Biochemist: The target is ribonuclease HII from Fusobacterium nucleatum subsp. nucleatum: MLMEEIMDNPLYLYDLEYKNVIGVDEAGRGPLAGPVVAAAVILKEYTEELDEINDSKKLTEKKREKLYDIIMKNFDVAVGISTVEEIDKLNILNADFLAMRRALKDLKSLKNEKEYTVLVDGNLKIKEYIGKQLPIVKGDAKSLSIAAASIIAKVTRDRLMKDLANIYPDYSFEKHKGYGTKTHIEAIKDKGAIEGVHRKVFLRKILETEEEKTK

The starting minibinder is: HVPFDPIVAMRIVIASRTMRVRWRRLGNKVSEEERRKRLINLLIEFGSSEKDAKLIYEQNRHLFRKFVFSR

Folding the sequences together gives this model.
Amino acid sequence: MLMEEIMDNPLYLYDLEYKNVIGVDEAGRGPLAGPVVAAAVILKEYTEELDEINDSKKLTEKKREKLYDIIMKNFDVAVGISTVEEIDKLNILNADFLAMRRALKDLKSLKNEKEYTVLVDGNLKIKEYIGKQLPIVKGDAKSLSIAAASIIAKVTRDRLMKDLANIYPDYSFEKHKGYGTKTHIEAIKDKGAIEGVHRKVFLRKILETEEEKTK
Amino acid sequence: HVPFDPIVAMRIVIASRTMRVRWRRLGNKVSEEERRKRLINLLIEFGSSEKDAKLIYEQNRHLFRKFVFSR
């Protein structure tokens, strides 16, 4: 084994410490609108194309889109989505766990029975998941599979918000992806919130704060 | 006719993006009939009755084509 090939991707080397890895991450916990999206991934074949994932902090939207295609080629991928209704009913944390469980259920239904270790981004184990799992703080900077899941979740959610912008063009969802920017809050004040699109509990907190500022 | 409302619109978008990820995994050999079945099942998963999910699919084929099968 050549030394340089062994040390080319520390995120891949991290995953090699575990036998059968499933990487899990989500996107969209913070926005005022739209669902939370989780991804679960299993590496099929390591290739040099995956070395660019090492630079995740430098990723532009265009580069994330390219890496999405590379990940879809080299990983088995599933997503799980929790709706705005589910976020409002459960809360964001439990809706995130539900999205992760949905992604894992879909992914594992396609695989031969093996003992997998789930590496999940963050400091909390996935609630009500039966199986070996390890929460990895800042896991998208440590684990190749978590970093790949992060990209899949982010791109999937961003595309979803662009689709939503085609239906509701007056809120600029294609730009802010549902986050509480000044532009988004101004659109809500001018055009109103959209039931089933905007998260009621998140929006109530923002509107209460805005009323205090305008007193 | 199913009135267009934001809860239905969100379910269409969510089902479409879920199916697009699964479509990539399943390859290009999924028939139109199988595609319909899978999208209807996703609409049910996200809260529609079976009757409403079928109606939503048929009345919104243009959106599913746009969000699932456009580039």
């Amino acid at each position: 084994m050549l030394m340089e090939e062994i040390m080319d991707n520390p995120l891949y080397l991290y995953d090699l410490e575990y036998k059968n890895v499933i990487g899990v991450d989500e996107a969209g916990r913070g926005p005022l609108a739209g669902p939370v999206v989780a991804a679960a991934v299993i590496l099929k074949e390591y290739t040099e194309e995956l070395d660019e994932i090492n630079d995740s902090k430098k990723l532009t939207e265009k580069k994330r889109e390219k890496l999405y295609d590379i990940i879809m080629k080299n990983f088995d991928v599933a997503v799980g989505i929790s709706t705005v209704e589910e976020i409002d009913k459960l809360n964001i944390l439990n809706a995130d766990f539900l999205a992760m469980r949905r992604a894992l259920k879909d992914l594992k239904s396609l695989k031969n029975e093996k003992e997998y270790t789930v590496l999940v981004d963050g400091n909390l184990k996935i609630k009500e998941y039966i199986g070996k799992q390890l929460p990895i703080v800042k896991g998208d900077a440590k684990s190749l599979s978590i970093a790949a899941a992060s990209i899949i979740a982010k791109v999937t959610r961003d595309r979803l918000m662009k689709d939503l912008a085609n239906i509701y063009p007056d809120y600029s969802f294609e730009k802010h992806k549902g986050y509480g920017t000044k532009t988004h809050i101004e659109a809500i004040k001018d055009k109103g919130a959209i039931e089933g699109v905007h998260r009621k509990v998140f929006l109530r907190k923002i509107l209460e704060t805005e009323e205090e500022k305008t007193k | 006719h199913v009135p267009f409302d934001p809860i239905v619109a969100m379910r269409i978008v969510i089902a479409s993006r879920t199916m697009r990820v699964r479509w990539r995994r399943l390859g290009n050999k999924v028939s139109e009939e199988e595609r319909r079945k899978r999208l209807i099942n996703l609409l049910i998963e996200f809260g529609s009755s079976e009757k409403d999910a079928k109606l939503i699919y048929e009345q919104n084929r243009h959106l599913f084509r746009k969000f699932v099968f456009s580039r």

Structural biologist: All the structures and outcomes we discuss are computed predictions, and none is an experimental measurement.

Biochemist: If Pro6Ile goes into the binder, is the complex more or less stable?

Structural biologist: Far less stable, in the prediction. Pro6, in helix 1, rests against the target's Tyr168 and Ile194. Isoleucine keeps both and adds target Val197, so lost contacts don't explain it. Proline's rigid ring may help shape the start of the helix. The starting design remains our baseline.

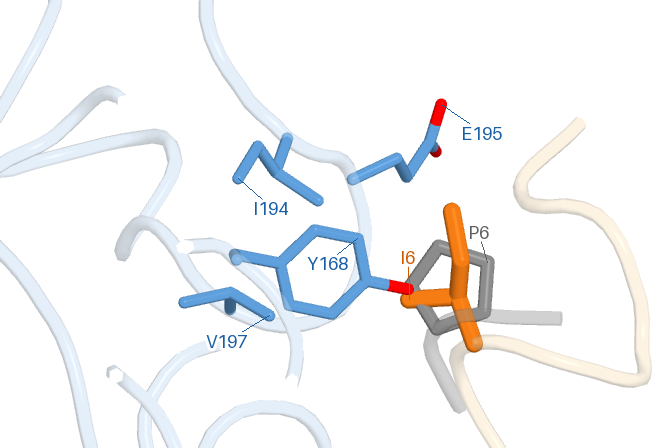
Pro6Ile beside target Tyr168, Ile194, Glu195 and Val197, with the old side chain gray, the new one orange and target residues blue. Dashes in these pictures mark polar contacts in a single prediction; only those that persist from model to model count as bonds in the text.

Biochemist: Tell me whether the Phe67Arg variant gains or loses affinity.

Structural biologist: Neither; predicted affinity is about unchanged. Phe67, in helix 3, lies against the target's Asp163 and Ile167, while arginine finds no lasting partner. With small contact shifts elsewhere, the binder seems to manage without the ring. The baseline stays.

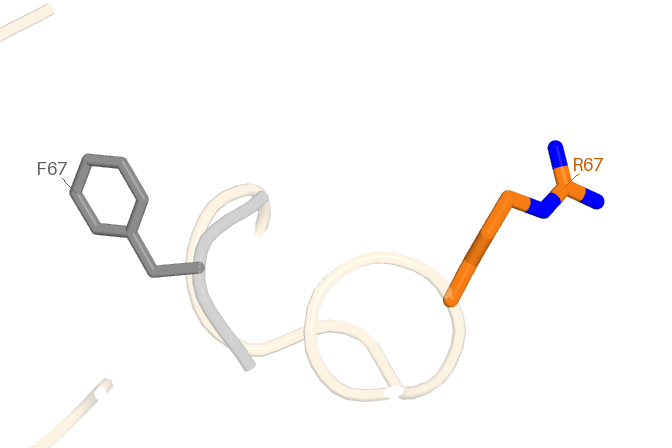
Phe67Arg, with the old binder overlaid on the new pose and no target residue close enough to draw.

Biochemist: True or false: Ile14Ala costs the binder some of its binding.

Structural biologist: False; it gains predicted binding. Ile14, in helix 1, touches the target's Pro35, Ile81 and Thr83. Alanine keeps only Ile81, but binder Met10 now reaches target Thr83, and binder Thr18 reaches target Val79. A smaller side chain probably lets the helix settle against the target's strand. This becomes the baseline.

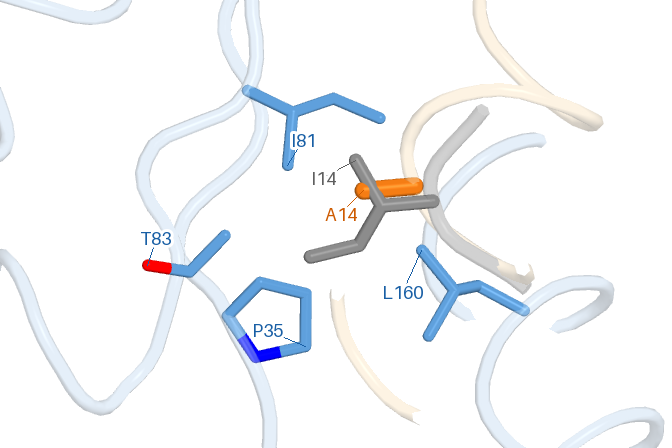
Ile14Ala with target Pro35, Ile81, Thr83 and Leu160.

Biochemist: Is Arg22Tyr tolerated without loss of affinity?

Structural biologist: Yes, with modelled affinity about the same. Arg22, in helix 1, forms a salt bridge with target Asp106, which tyrosine only grazes. Binder Arg38 picks up a bridge to that aspartate, perhaps compensating. The baseline keeps Arg22.

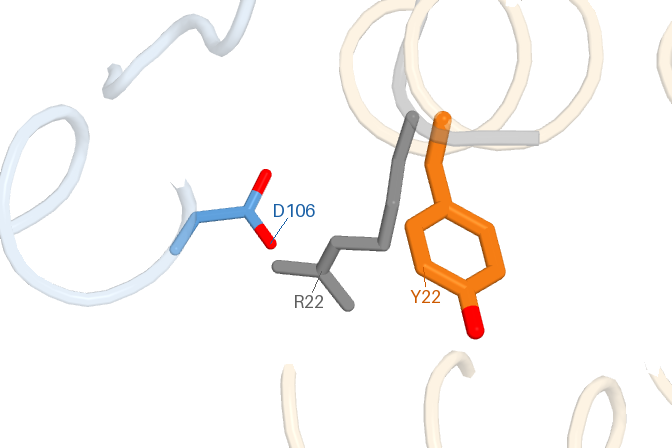
Arg22Tyr with target Asp106.

Biochemist: Is binding diminished in the Phe67Thr variant?

Structural biologist: No, it is predicted to be undiminished. Like arginine, threonine gives up the ring's contacts with target Asp163 and Ile167, again suggesting that they contribute little. The edit isn't carried forward.

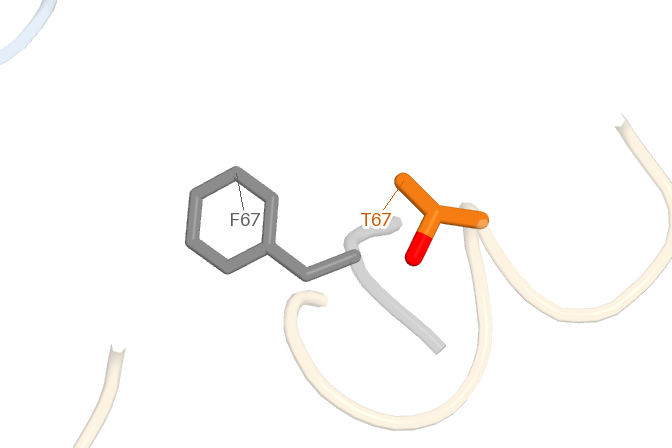
Phe67Thr, with the old binder overlaid on the new pose and no target residue near enough to show.

Biochemist: With Thr18Phe, is the complex more or less stable?

Structural biologist: Much less stable, as modelled. Thr18, in helix 1, meets target Val79, and phenylalanine extends along that strand to Gly80 and Ile81. However, binder Met10, Ala14 and Val21 lose touch with target Thr83, Ile81 and Val77, respectively. The bulky ring probably props the helix away from the strand. Thr18 stays.

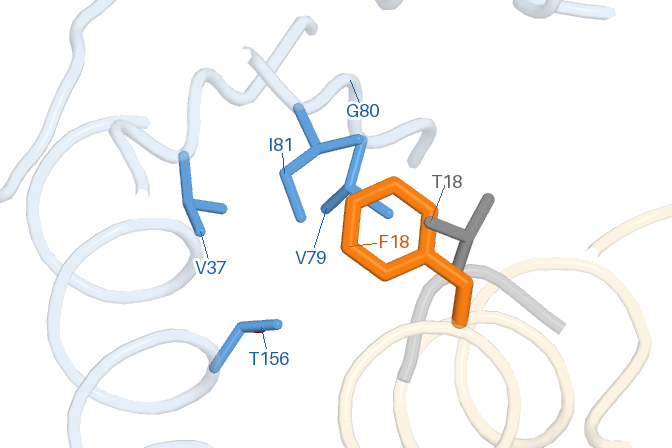
Thr18Phe with target Val37, Val79, Gly80, Ile81 and Thr156.

Biochemist: Does the Arg17Leu variant gain or lose affinity?

Structural biologist: Neither, by the prediction. Arg17, in helix 1, bridges to target Asp163 and lies against Leu160 and the similarly charged Arg159 in the same target helix. Leucine touches target Thr156 and Leu160 instead. Losing an attraction and a repulsion together may even out. The baseline is unchanged.

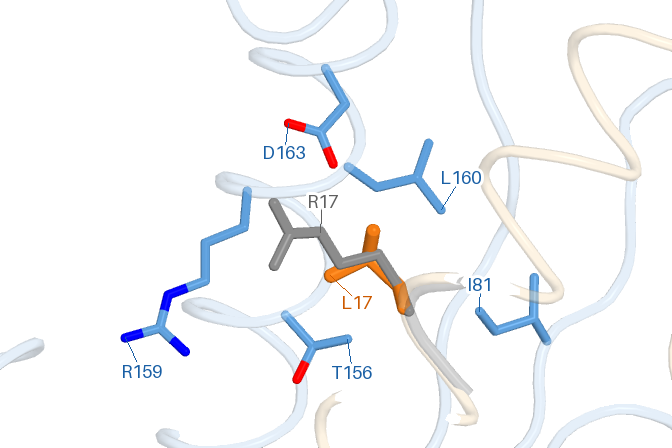
Arg17Leu with target Ile81, Thr156, Arg159, Leu160 and Asp163.

Biochemist: True or false: Trp23Arg costs some binding.

Structural biologist: False; computed binding is retained. Neither side chain at this helix 1 position makes a persistent contact with the target, which fits the lack of effect. The baseline keeps Trp23.

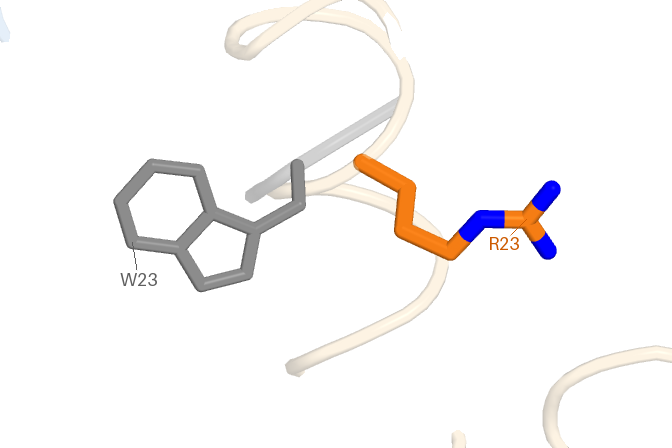
Trp23Arg, with no target residue close enough to draw.

Biochemist: Is Asp5Thr tolerated without loss of affinity?

Structural biologist: Yes, and predicted affinity even improves. In the loop before helix 1, aspartate and threonine both merely brush target Tyr168, so the contacts don't explain the gain. An effect on local charge or backbone shape is possible. Thr5 joins Ala14 in the baseline.

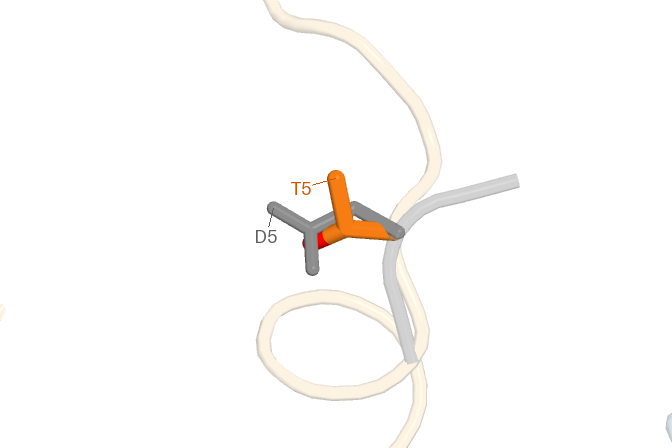
Asp5Thr, with no target residue close enough to draw.

Biochemist: Is binding diminished in the Arg17Met variant?

Structural biologist: No, it is expected to hold level. Methionine loses the bridge to target Asp163, but keeps the target's Arg159 and Leu160 and adds Thr156. Uncharged packing seems an adequate substitute, though the baseline retains arginine.

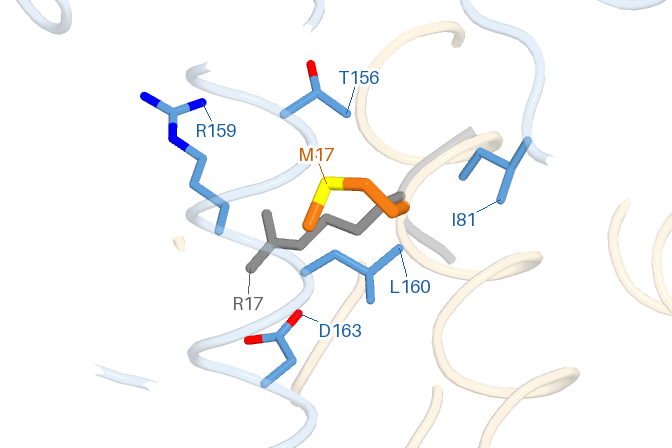
Arg17Met with target Ile81, Thr156, Arg159, Leu160 and Asp163.

Biochemist: If Arg22Lys goes in, is the complex more or less stable?

Structural biologist: About equally stable, in the model. Lysine packs less against target Asp106 than arginine does, but its positive charge preserves the salt bridge. The baseline stays as it is.

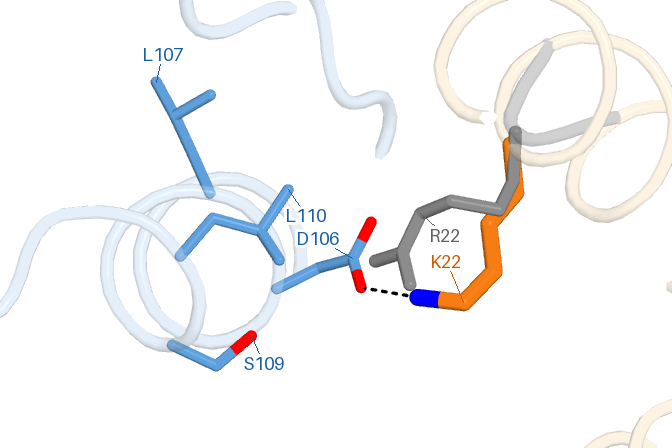
Arg22Lys with target Asp106, Leu107, Ser109 and Leu110.

Biochemist: Tell me whether Val21Ile gains or loses affinity.

Structural biologist: Neither; computed affinity hardly moves. Val21, in helix 1, sits on the target's Val77 and Val79. Isoleucine also reaches target Tyr68 and Met72. This hydrophobic patch apparently has room for the extra carbon without rewarding it, and Val21 remains.

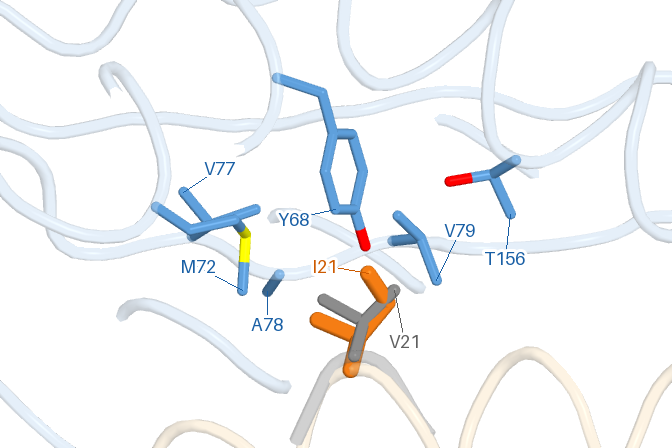
Val21Ile with target Tyr68, Met72, Val77, Ala78, Val79 and Thr156.

Biochemist: True or false: Glu45Lys costs some binding.

Structural biologist: False; binding is predicted to be retained. Glu45, in helix 2, meets target Arg102 through packing, a salt bridge and a backbone hydrogen bond. Lysine keeps only the packing, so the charge pair looks dispensable. The edit isn't kept.

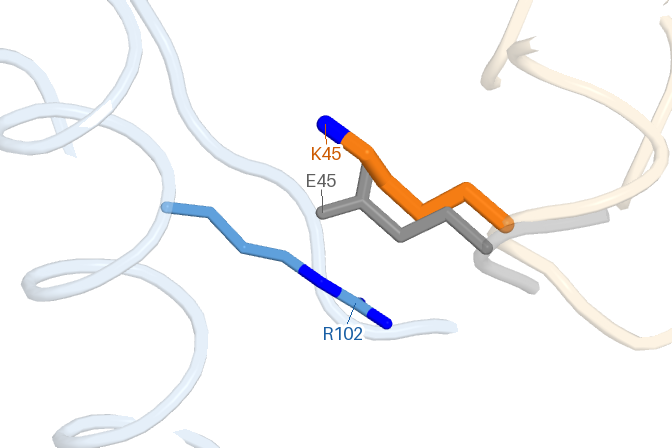
Glu45Lys with target Arg102.

Biochemist: Is Glu45Arg tolerated without loss of affinity?

Structural biologist: Yes, with predicted affinity essentially unchanged. Arginine retains the packing and backbone hydrogen bond with target Arg102. It brings like charges together there, but also bridges to target Asp106, which may offset that. Glu45 stays.

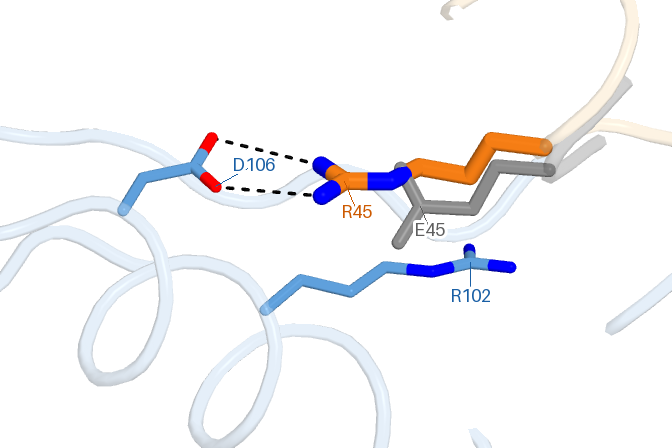
Glu45Arg with target Arg102 and Asp106.

Biochemist: Is binding diminished in the Arg17Val variant?

Structural biologist: No, modelled binding is about the same. Valine gives up target Asp163 and Arg159 and touches the target's Thr156 and Leu160. Every side chain tried here contacts that leucine, which may matter more than the bridge. The baseline stands.

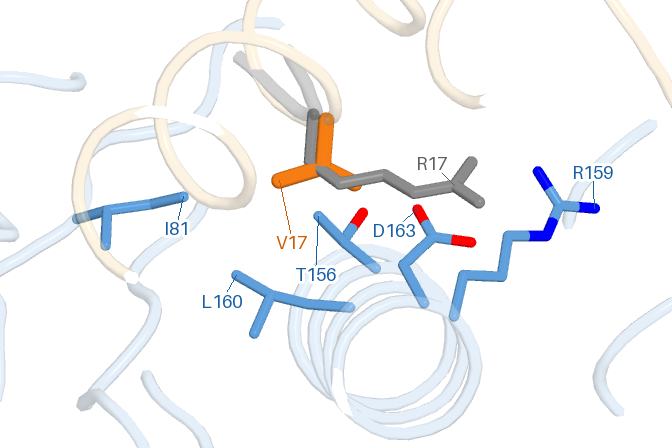
Arg17Val with target Ile81, Thr156, Arg159, Leu160 and Asp163.

Biochemist: With Arg24Leu, is the complex more or less stable?

Structural biologist: More stable, the prediction says. Arg24, in helix 1, pairs with target Asp69 and leans on target Met72. Leucine keeps only the methionine contact. A compact, helix-favoring hydrophobic residue may suit that surface better than a flexible, charged one. Leu24 enters the baseline.

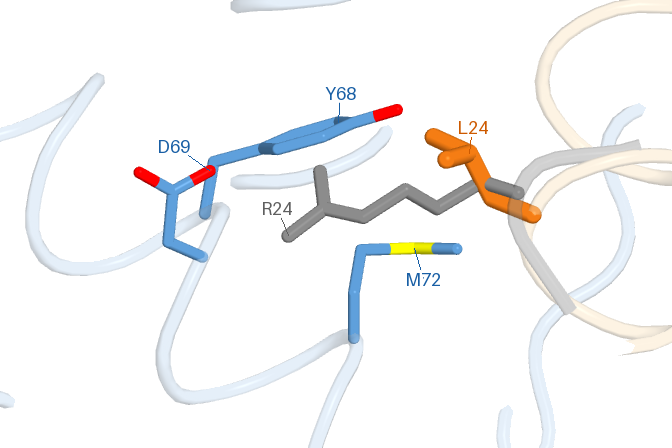
Arg24Leu with target Tyr68, Asp69 and Met72.

Biochemist: On this baseline, does Arg22Tyr gain or lose affinity?

Structural biologist: Neither, again, as predicted. Tyrosine gives up the bridge to target Asp106, and binder Arg38 once more forms its own. Binder Arg25 also gains packing against target Val77. These may cover the loss, but Arg22 remains.

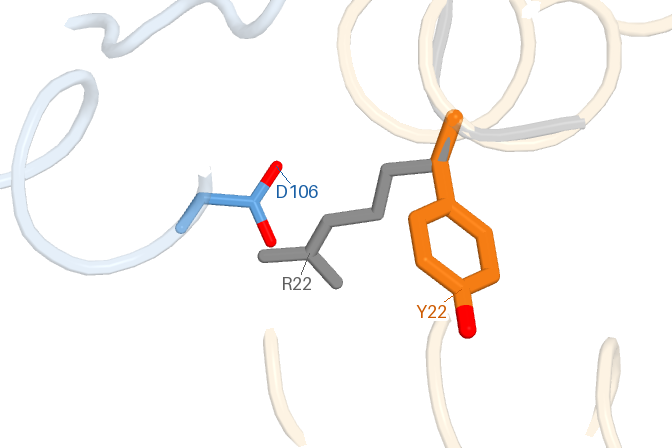
Arg22Tyr with target Asp106.

Biochemist: True or false: Arg11Lys costs some binding.

Structural biologist: False; expected binding is retained. Arg11, in helix 1, bridges to target Glu85, which lysine scarcely reaches, while binder Met10 gains a contact with target Gly34. That bridge seems inessential. The edit isn't carried forward.

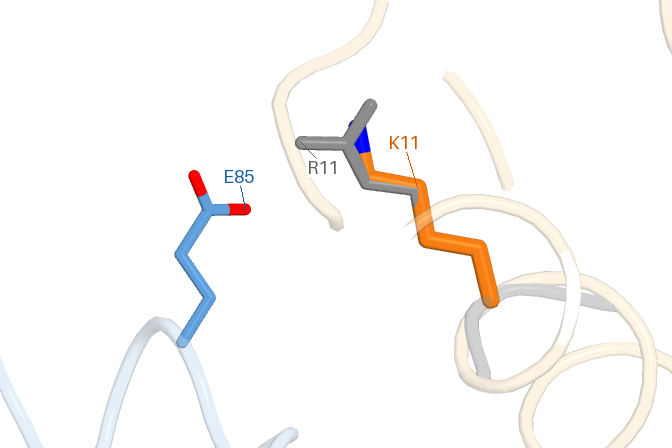
Arg11Lys with target Glu85.

Biochemist: Which design is best overall?

Structural biologist: The one carrying Ile14Ala, Asp5Thr and Arg24Leu, which is predicted to bind far better than the start, with a confidently modelled interface. Its sequence is: HVPFTPIVAMRIVAASRTMRVRWLRLGNKVSEEERRKRLINLLIEFGSSEKDAKLIYEQNRHLFRKFVFSR

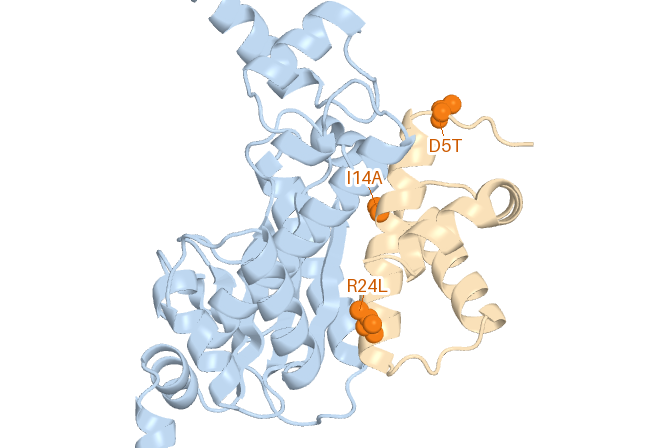
The final complex, with the target pale blue, the binder pale orange and the side chains from Asp5Thr, Ile14Ala and Arg24Leu as orange spheres.

Biochemist: What does this target want from a binder?

Structural biologist: The predictions favor a helix fitted closely to a largely hydrophobic surface. Binder Ala14, Thr18 and Val21 follow the target strand bearing Ile81, Val79 and Val77, while binder Met10 and Val13 cover the target's Leu164 and nearby nonpolar residues. Size appears to matter: small at binder position 14, modest at 18, and valine or isoleucine at 21. Leucine is favored over arginine at 24, against target Met72. At the helix's other end, the predictions favor proline at 6 and, for unclear reasons, threonine at 5.

Individual salt bridges look negotiable, since those from binder positions 11, 17, 22 and 45 can each go without predicted loss, as can the ring at 67. Removing them together is untested. The edits to avoid are a bulky aromatic at 18 and isoleucine in place of Pro6: both touch more of the target locally, yet sharply weaken predicted binding.